The binder covers a mostly helical surface on a response regulator from Rhodanobacter. One helix runs through the middle of the site, offering both greasy and polar side chains, with a strand, some loops and part of another helix around it.

The target sequence is: MACQLHPPERNPSMNSSNTPESKMRTLPSLRILLCEDEQLIRMLLADTLSHKGHHVLEASSTKAALQHDLDSVDVLITDIGLPDGSGVDLAHAVRIRRPNLPVIYATGRADHGLTLDAHSAAVIKPYGAEKLFEAIERVTSLAPSA

The starting antibody Fv is: VH: EVKLEESGGGLVQPGGSMKLSCAASGFDIREYAMDWVRQSPEKGLEWVAEIRYTIDGVAIHYAESVKGRFTVSRDDSKSSVYLQMNSLRAEDTGIYYCSGNNLDYWGQGTLVTVSA VL: QVVLTQSPGIMSASPGEKVTITCSASSSVRFIYWFQQKPGTSPKLWIYSTFILESGVPARFRGSGSGTSYSLTISRMEAEDAATYYCQQHHNYPRTFGGGTKLEIK

The predicted pose of the binder on its target:
């Protein structure tokens, strides 16, 4: 029996909700902590992620990000430059509690100098939704990433 | 299964008032932006208003053409969103849609006709 | 506010033809959404965040563009694609729609 689950935090898209076959789609719904200090950009990214089926926990600073229930987070997406610190330091703090939590850094520079591992990636500003979705899939899959 | 159902439309004279309701089911309206969009043959689709929760509280925005005359509100316990329309004008005539998750989910619309 | 100008306003295409609908913004925007609407029905989100097809949208559709210039392309027109298409900017408040492009099958 296909697992008859309610989509976790999502209703199916309009196209998928009206057919029996589309109800069996098993796209993962992730809980994403999004740390971005610019309100308009944060809203746009959260809306984009929500359209994809994810649930977004928003923060505008490292302090606010750390106040979320980190045990419920599947992915951290963070700017490197934040008003109260570095997104790199935020990721480090989160990973003390959640080792190997997937992290995506948003950076303005292609030569960013970040040390990336199998559970982290960088997206270069300005980035589109496709690059963000690719990064999420890469850092959250068990498949090796390059 | 997501459903949005608008009600409250009808005929109203210029200068009059009307309140539209949108009943939502199948999702938590607190988690998503909820919008009103209207449509007429002359203007096509026109965004009207949006209400959402943000990290700073409730955020509400209006199209310039309705600012000061329309008020969007929500009642989370009834899973409902409302559009109070005052000082109605002929150009407010159209089909009013309730939409959720940033224009992803749409109701069937309710017709508002403003005519002397 | 950001004004979106769609072109053309109306067009016809034969089955199998490539279709391109354009959306020009009065100032730079970050994302364009596209909606499809058939008579007597509500609009449907078709393409979001400029490039991403909504689930169930045929692969013959493509969104493209950046800055102030965006387009929706159908690689090979099908009869079921006849509809009115609207672009919408999701960058600033107020949200604004283009005037629509009515696409008819020949």
């Amino acid at each position: 029996m296909a697992c008859q689950l309610h989509p976790p935090e999502r209703n199916p898209s309009m196209n998928s909700s009206n057919t029996p076959e589309s109800k069996m789609r098993t796209l993962p719904s992730l809980r994403i902590l999004l740390c971005e200090d610019e309100q308009l950009i944060r809203m746009l990214l959260a809306d984009t992620l929500s359209h994809k089926g994810h649930h977004v926990l928003e923060a505008s600073s490292t302090k606010a990000a750390l106040q979320h229930d980190l045990d419920s987070v599947d992915v951290l997406i963070t700017d490197i430059g934040l008003p109260d610190g570095s997104g790199v330091d935020l990721a480090h703090a989160v990973r003390i509690r959640r080792p190997n939590l997937p992290v995506i850094y948003a950076t303005g520079r292609a030569d960013h100098g970040l040390t990336l591992d199998a559970h982290s990636a960088a997206v270069i500003k300005p980035y589109g939704a496709e690059k963000l979705f690719e990064a999420i899939e890469r850092v959250t899959s068990l498949a090796p990433s390059a | 299964e997501v459903k949005l159902e608008e009600s409250g439309g009808g005929l109203v004279q210029p200068g009059g008032s009307m309140k539209l309701s949108c009943a939502a089911s199948g999702f938590d309206i607190r988690e998503y932006a909820m919008d009103w969009v209207r449509q007429s043959p002359e203007k096509g689709l026109e965004w009207v208003a949006e209400i959402r929760y943000t990290i700073d509280g409730v955020a509400i925005h209006y199209a310039e053409s309705v600012k000061g005359r329309f008020t969007v509100s929500r009642d989370d316990s009834k899973s409902s969103v409302y559009l109070q329309m005052n000082s109605l004008r002929a150009e407010d005539t159209g089909i009013y849609y309730c939409s959720g998750n940033n224009l992803d989910y749409w109701g069937q619309g309710t017709l508002v006709t403003v005519s002397a | 506010q950001v004004v979106l100008t769609q072109s053309p306003g109306i067009m016809s295409a034969s089955p199998g033809e490539k279709v391109t609908i354009t959306c020009s913004a009065s100032s730079s925007v970050r994302f364009i959404y596209w909606f499809q609407q058939k008579p007597g029905t509500s609009p449907k989100l078709w393409i979001y965040s400029t490039f991403i097809l909504e689930s169930g949208v045929p692969a013959r559709f493509r969104g493209s563009g950046s800055g102030t210039s965006y387009s929706l392309t159908i690689s090979r027109m099908e009869a079921e694609d006849a509809a009115t298409y609207y672009c919408q900017q999701h960058h600033n408040y107020p949200r604004t729609f283009g005037g629509g492009t009515k696409l008819e099958i020949k």

Heavy and light chain residues carry the prefixes H: and L:, target residues have none, and numbering runs sequentially along each chain. All structures and outcomes here come from computed models of the complex, not from measurements. Each trial makes one swap in the current lead, the best design so far.

What does L:F51→S do in CDR-L2? The phenylalanine only grazes the target's E130. The swap is predicted to be beneficial and joins the current lead. Serine hydrogen-bonds to E130, while the pose shifts and H:E31 leaves H55. A hydroxyl probably suits this acidic neighbour better than a ring that makes little contact.

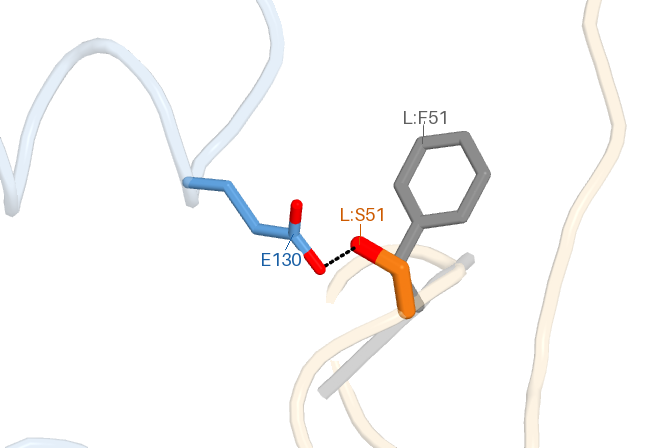
L:F51→S beside E130, with the old side chain in gray, the new one in orange and target residues in blue. The close-ups each come from a single predicted structure, whose polar contacts are dashed; the text goes by what most predictions agree on, which may be fewer bonds.

How does the framework swap L:Y48→L fare? The tyrosine lies against H51 and F133. It is predicted to be strongly deleterious, so tyrosine stays. The model finds no reliable placement for the variant, leaving no new contacts to inspect. Leucine may be too short, and the wrong shape, to span those two rings.

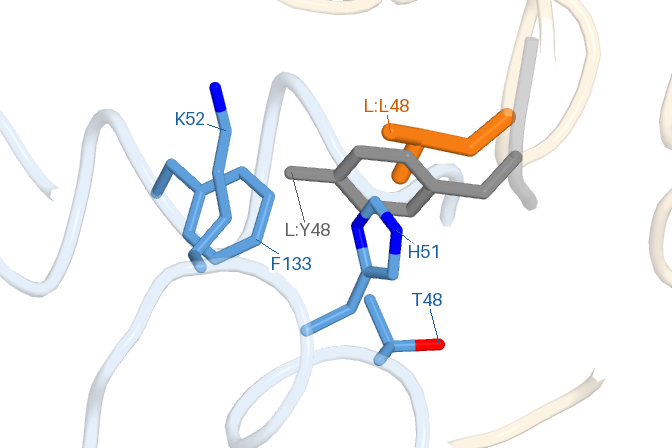
L:Y48→L with T48, H51, K52 and F133.

Does H:G26→A matter? This CDR-H1 glycine has no lasting contact with the target. The swap is predicted to be neutral and is not kept. Alanine makes no lasting contact either, though the pose shifts and L:L45 settles against H51. The added methyl seems too far from the target to count.

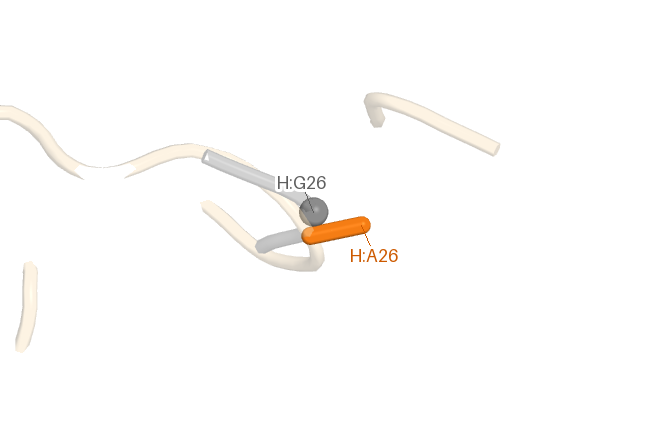
H:G26→A, with the old binder laid onto the new pose and no target residue close enough to draw.

What follows from L:R30→P in CDR-L1? The arginine rests against L44. The modelled interaction gets much weaker, and the lead is unchanged. Proline touches L40 instead, and in the shifted pose H:R52 loses M43 and its salt bridge to D47, while H:I55 loses E58. H:E31 picks up R31 and H55, apparently without compensating. Proline's rigid backbone may reshape the loop, with consequences reaching the heavy chain.

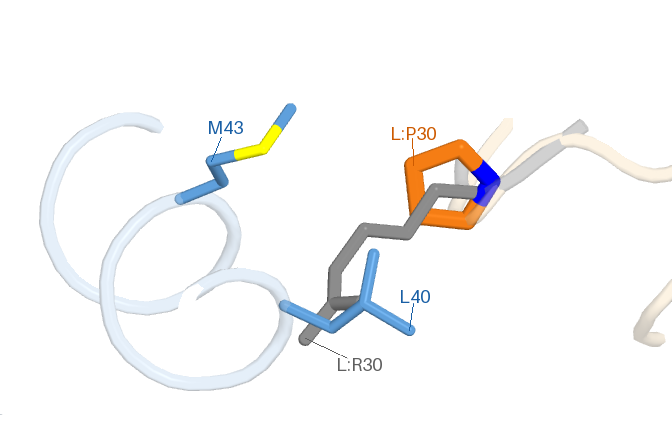
L:R30→P with L40 and M43, the old binder laid onto the new pose.

What about L:Y33→W, in the same loop? The tyrosine both hydrogen-bonds to H51 and leans on it. The modelled interaction gets stronger, and this becomes the current lead. Tryptophan packs against L44 as well as H51, and L:L45 meets H51 as the pose adjusts. The broader ring likely helps by covering more of the central helix.

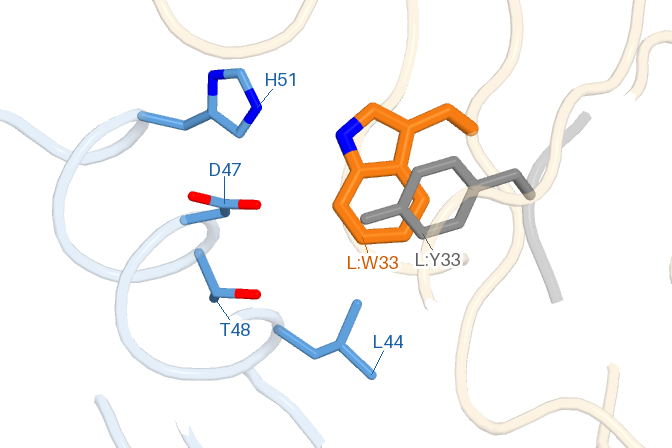
L:Y33→W with L44, D47, T48 and H51.

How does CDR-H3 respond to H:N101→G? The asparagine hydrogen-bonds to S50. A strongly deleterious effect is predicted, and the swap is dropped. Glycine bonds to H51 through its backbone, but the S50 bond is gone, and the shifted pose separates L:Y48 from F133 and loosens L:S49 on T48. The asparagine probably helps hold the binder in register along the helix.

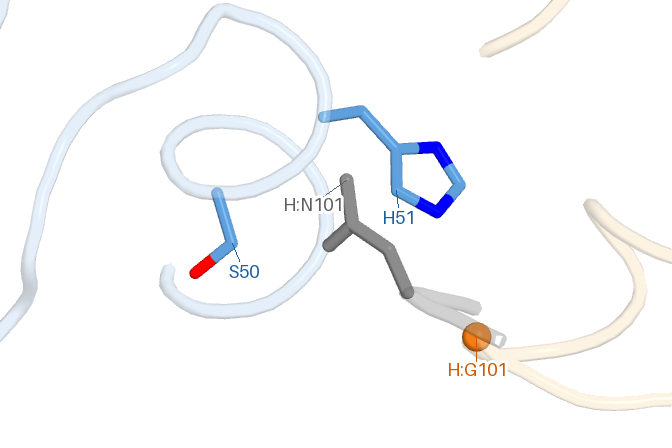
H:N101→G with S50 and H51.

What happens with H:I55→E in CDR-H2? The isoleucine sits against R42 and E58. The prediction is neutral, so the lead keeps isoleucine. With a change of pose, glutamate lies against S60 and hydrogen-bonds to its side chain and backbone. This looks like an even trade of packing for polar contacts.

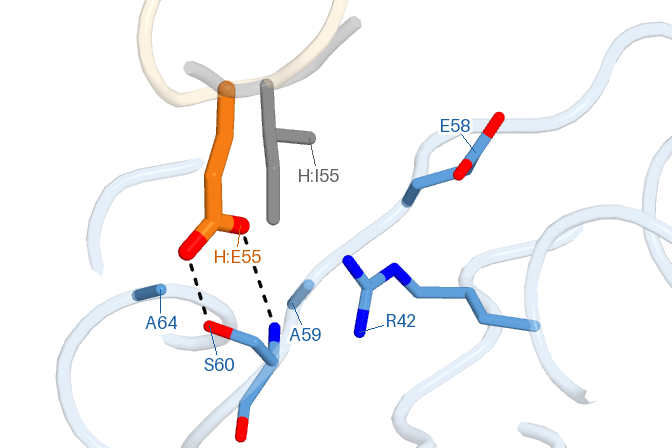
H:I55→E with R42, E58 and S60.

And what of H:I55→H? Again the swap replaces the isoleucine that touches R42 and E58. The modelled interaction gets weaker, and histidine is set aside. The pose moves, and the ring finds no stable partner. It seems to give up isoleucine's packing without the compensation that glutamate finds.

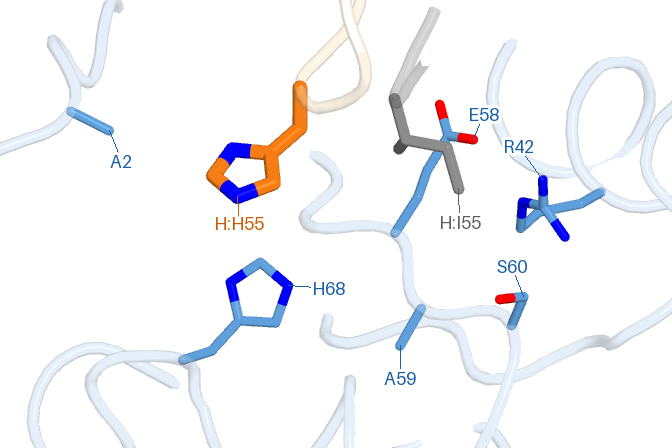
H:I55→H with R42, E58 and S60.

Where does L:F31→M lead? This CDR-L1 phenylalanine presses on L44. The modelled interaction stays about the same, and the swap is not adopted. In the adjusted pose, methionine only brushes T48 and A129. The contacts do not explain why so little is lost, though a sizeable nonpolar side chain may be enough here.

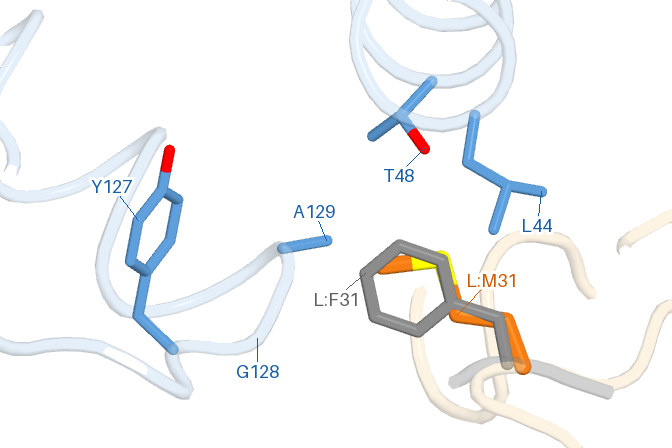
L:F31→M with L44, T48 and A129.

What is the effect of H:N102→E in CDR-H3? The asparagine lies against D47 and hydrogen-bonds to it. This is predicted to be highly deleterious and goes no further. The pose shifts, and glutamate still touches D47, but now two negative charges sit close together. Repulsion in place of a hydrogen bond is the likely cause.

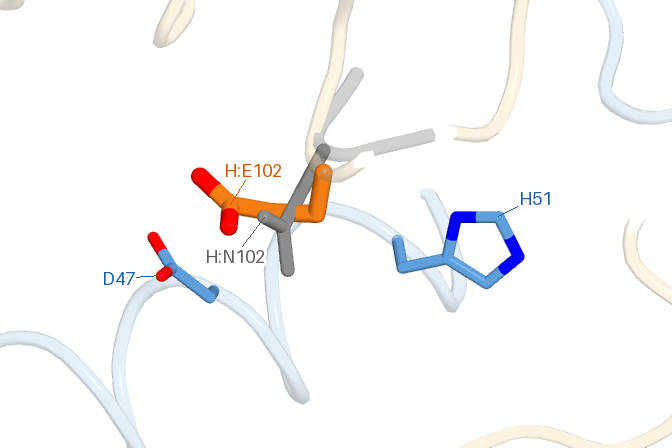
H:N102→E with D47 and H51.

How does H:I55→D compare with the lead? The contacts at stake are isoleucine's with R42 and E58. The swap is predicted to be deleterious, so isoleucine remains. Aspartate scarcely reaches E58 in the altered pose. One carbon shorter than glutamate, it probably cannot make the bonds to S60 that would offset the lost packing.

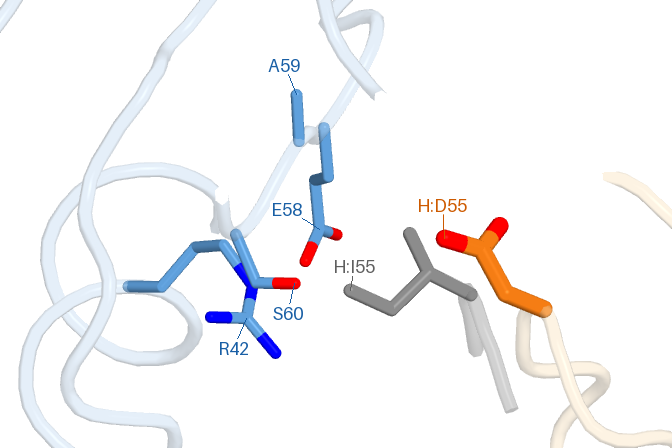
H:I55→D with R42, E58 and S60.

What does L:H91→I bring to CDR-L3? The histidine makes only glancing contact with L40 and L44. The modelled interaction gets weaker, and the lead holds. Isoleucine does pack against both leucines, but the pose shifts and L:S49 no longer rests on T48. The local contacts do not account for the decline, so the cost may lie in how the binder sits overall.

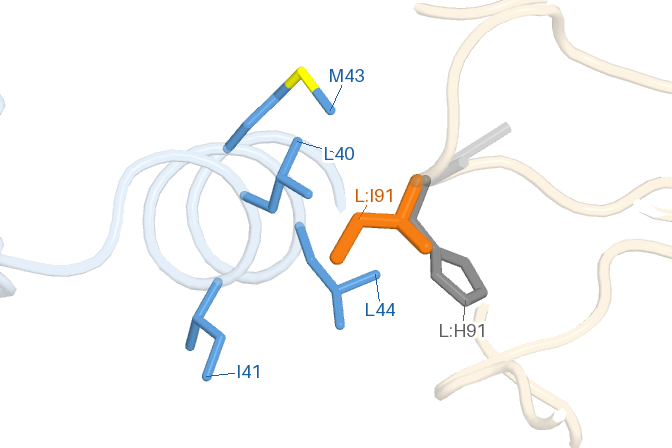
L:H91→I with L40, I41, M43 and L44.

What comes of H:R52→L in CDR-H2? The arginine lies along M43 and forms a salt bridge with D47. The prediction is strongly deleterious, and arginine is retained. No dependable pose emerges for the variant. Leucine could in principle pack against methionine, but it has no charge to offer D47, which suggests that the salt bridge helps anchor the complex.

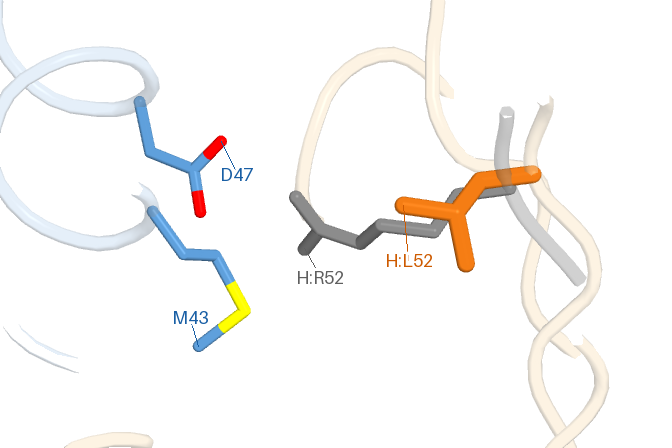
H:R52→L with M43 and D47, the variant laid onto the earlier design's pose.

How does L:F31→N turn out? The phenylalanine, as before, presses on L44. The modelled interaction gets far weaker, and the swap is discarded. Asparagine hardly touches L44. As the pose moves, L:R30 gains I41 but loses its hydrogen bond to the Y127 backbone, and L:S49 stops packing on T48. Since methionine is tolerated, the position probably needs nonpolar bulk more than an aromatic ring.

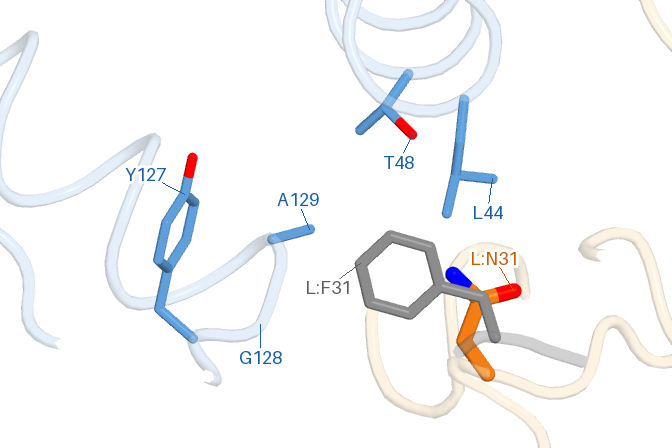
L:F31→N with L44, T48 and Y127.

What does H:N101→W do? It replaces the asparagine that hydrogen-bonds to S50. The swap is predicted to be severely deleterious and is left behind. The model cannot place this variant with any certainty. Tryptophan may be too large for the space, and together with the glycine result this points to a need for a modest polar side chain.

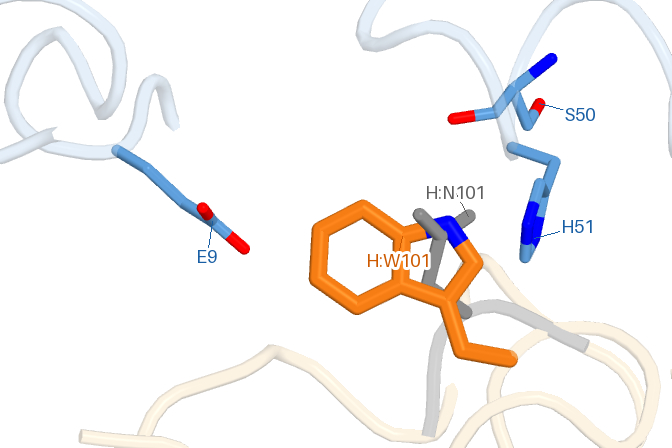
H:N101→W with S50 and H51.

And how does H:N102→S fare? The asparagine touches D47 and hydrogen-bonds to it. The predicted effect is beneficial, making this the current lead. Serine preserves both interactions with D47, and in the shifted pose the backbones of H:S102 and H:N101 hydrogen-bond to H51. A smaller, uncharged donor probably lets the loop approach the helix more closely, without the repulsion glutamate brings.

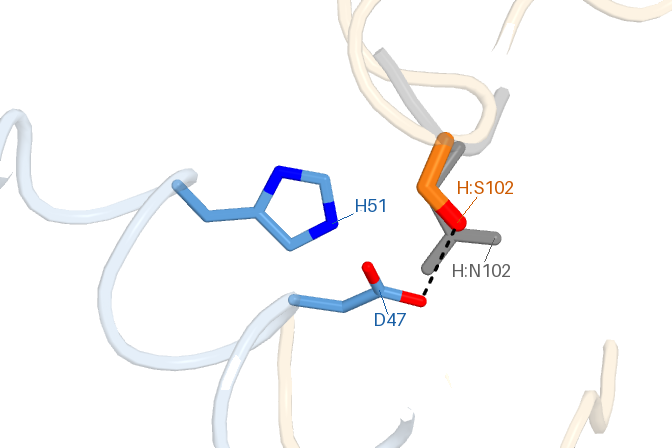
H:N102→S with D47 and H51.

The best design overall carries L:F51→S, L:Y33→W and H:N102→S. Its modelled interaction is much stronger than that of the starting design, and the interface is predicted with confidence.

Its sequences are: VH: EVKLEESGGGLVQPGGSMKLSCAASGFDIREYAMDWVRQSPEKGLEWVAEIRYTIDGVAIHYAESVKGRFTVSRDDSKSSVYLQMNSLRAEDTGIYYCSGNSLDYWGQGTLVTVSA VL: QVVLTQSPGIMSASPGEKVTITCSASSSVRFIWWFQQKPGTSPKLWIYSTSILESGVPARFRGSGSGTSYSLTISRMEAEDAATYYCQQHHNYPRTFGGGTKLEIK

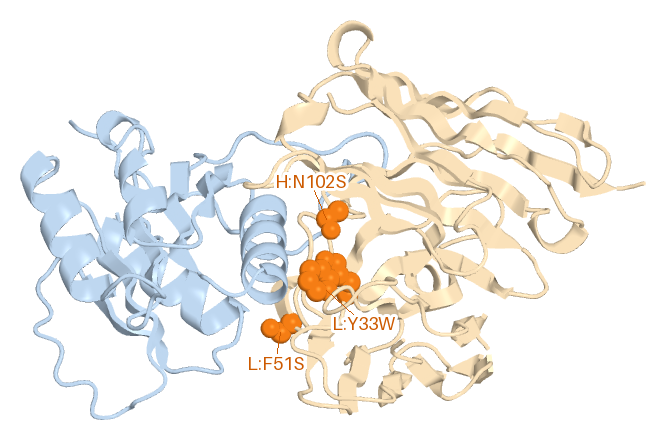
The whole final complex, with the target in pale blue, the binder in pale orange and side chains that differ from the start as orange spheres.

The predictions favor a binder built around the central helix, especially L44, D47, S50 and H51. At D47, they favor a positive charge from H:R52 and a small, uncharged hydrogen-bond donor at H:102, where serine does best of the residues tried. S50 is served by asparagine at H:101, whose backbone joins that of H:S102 in bonding to H51.

On the light chain, the models favor broad aromatic side chains: tryptophan at L:33 across L44 and H51, and tyrosine at L:48 across H51 and F133. L:31 suits a large nonpolar residue, either phenylalanine or methionine, and L:R30 links L44 with the Y127 backbone. Toward the edges, serine is preferred over phenylalanine at L:51, while H:55 accepts isoleucine or glutamate, each finding its own partners.

The predictions argue against an acid beside D47, leucine at H:52 or L:48, glycine or tryptophan at H:101, proline at L:30, asparagine at L:31, and histidine or aspartate at H:55. Extra hydrophobic contact is no guarantee of a better predicted interaction either, as isoleucine at L:91 shows, so each swap needs judging by its effect on the whole interface.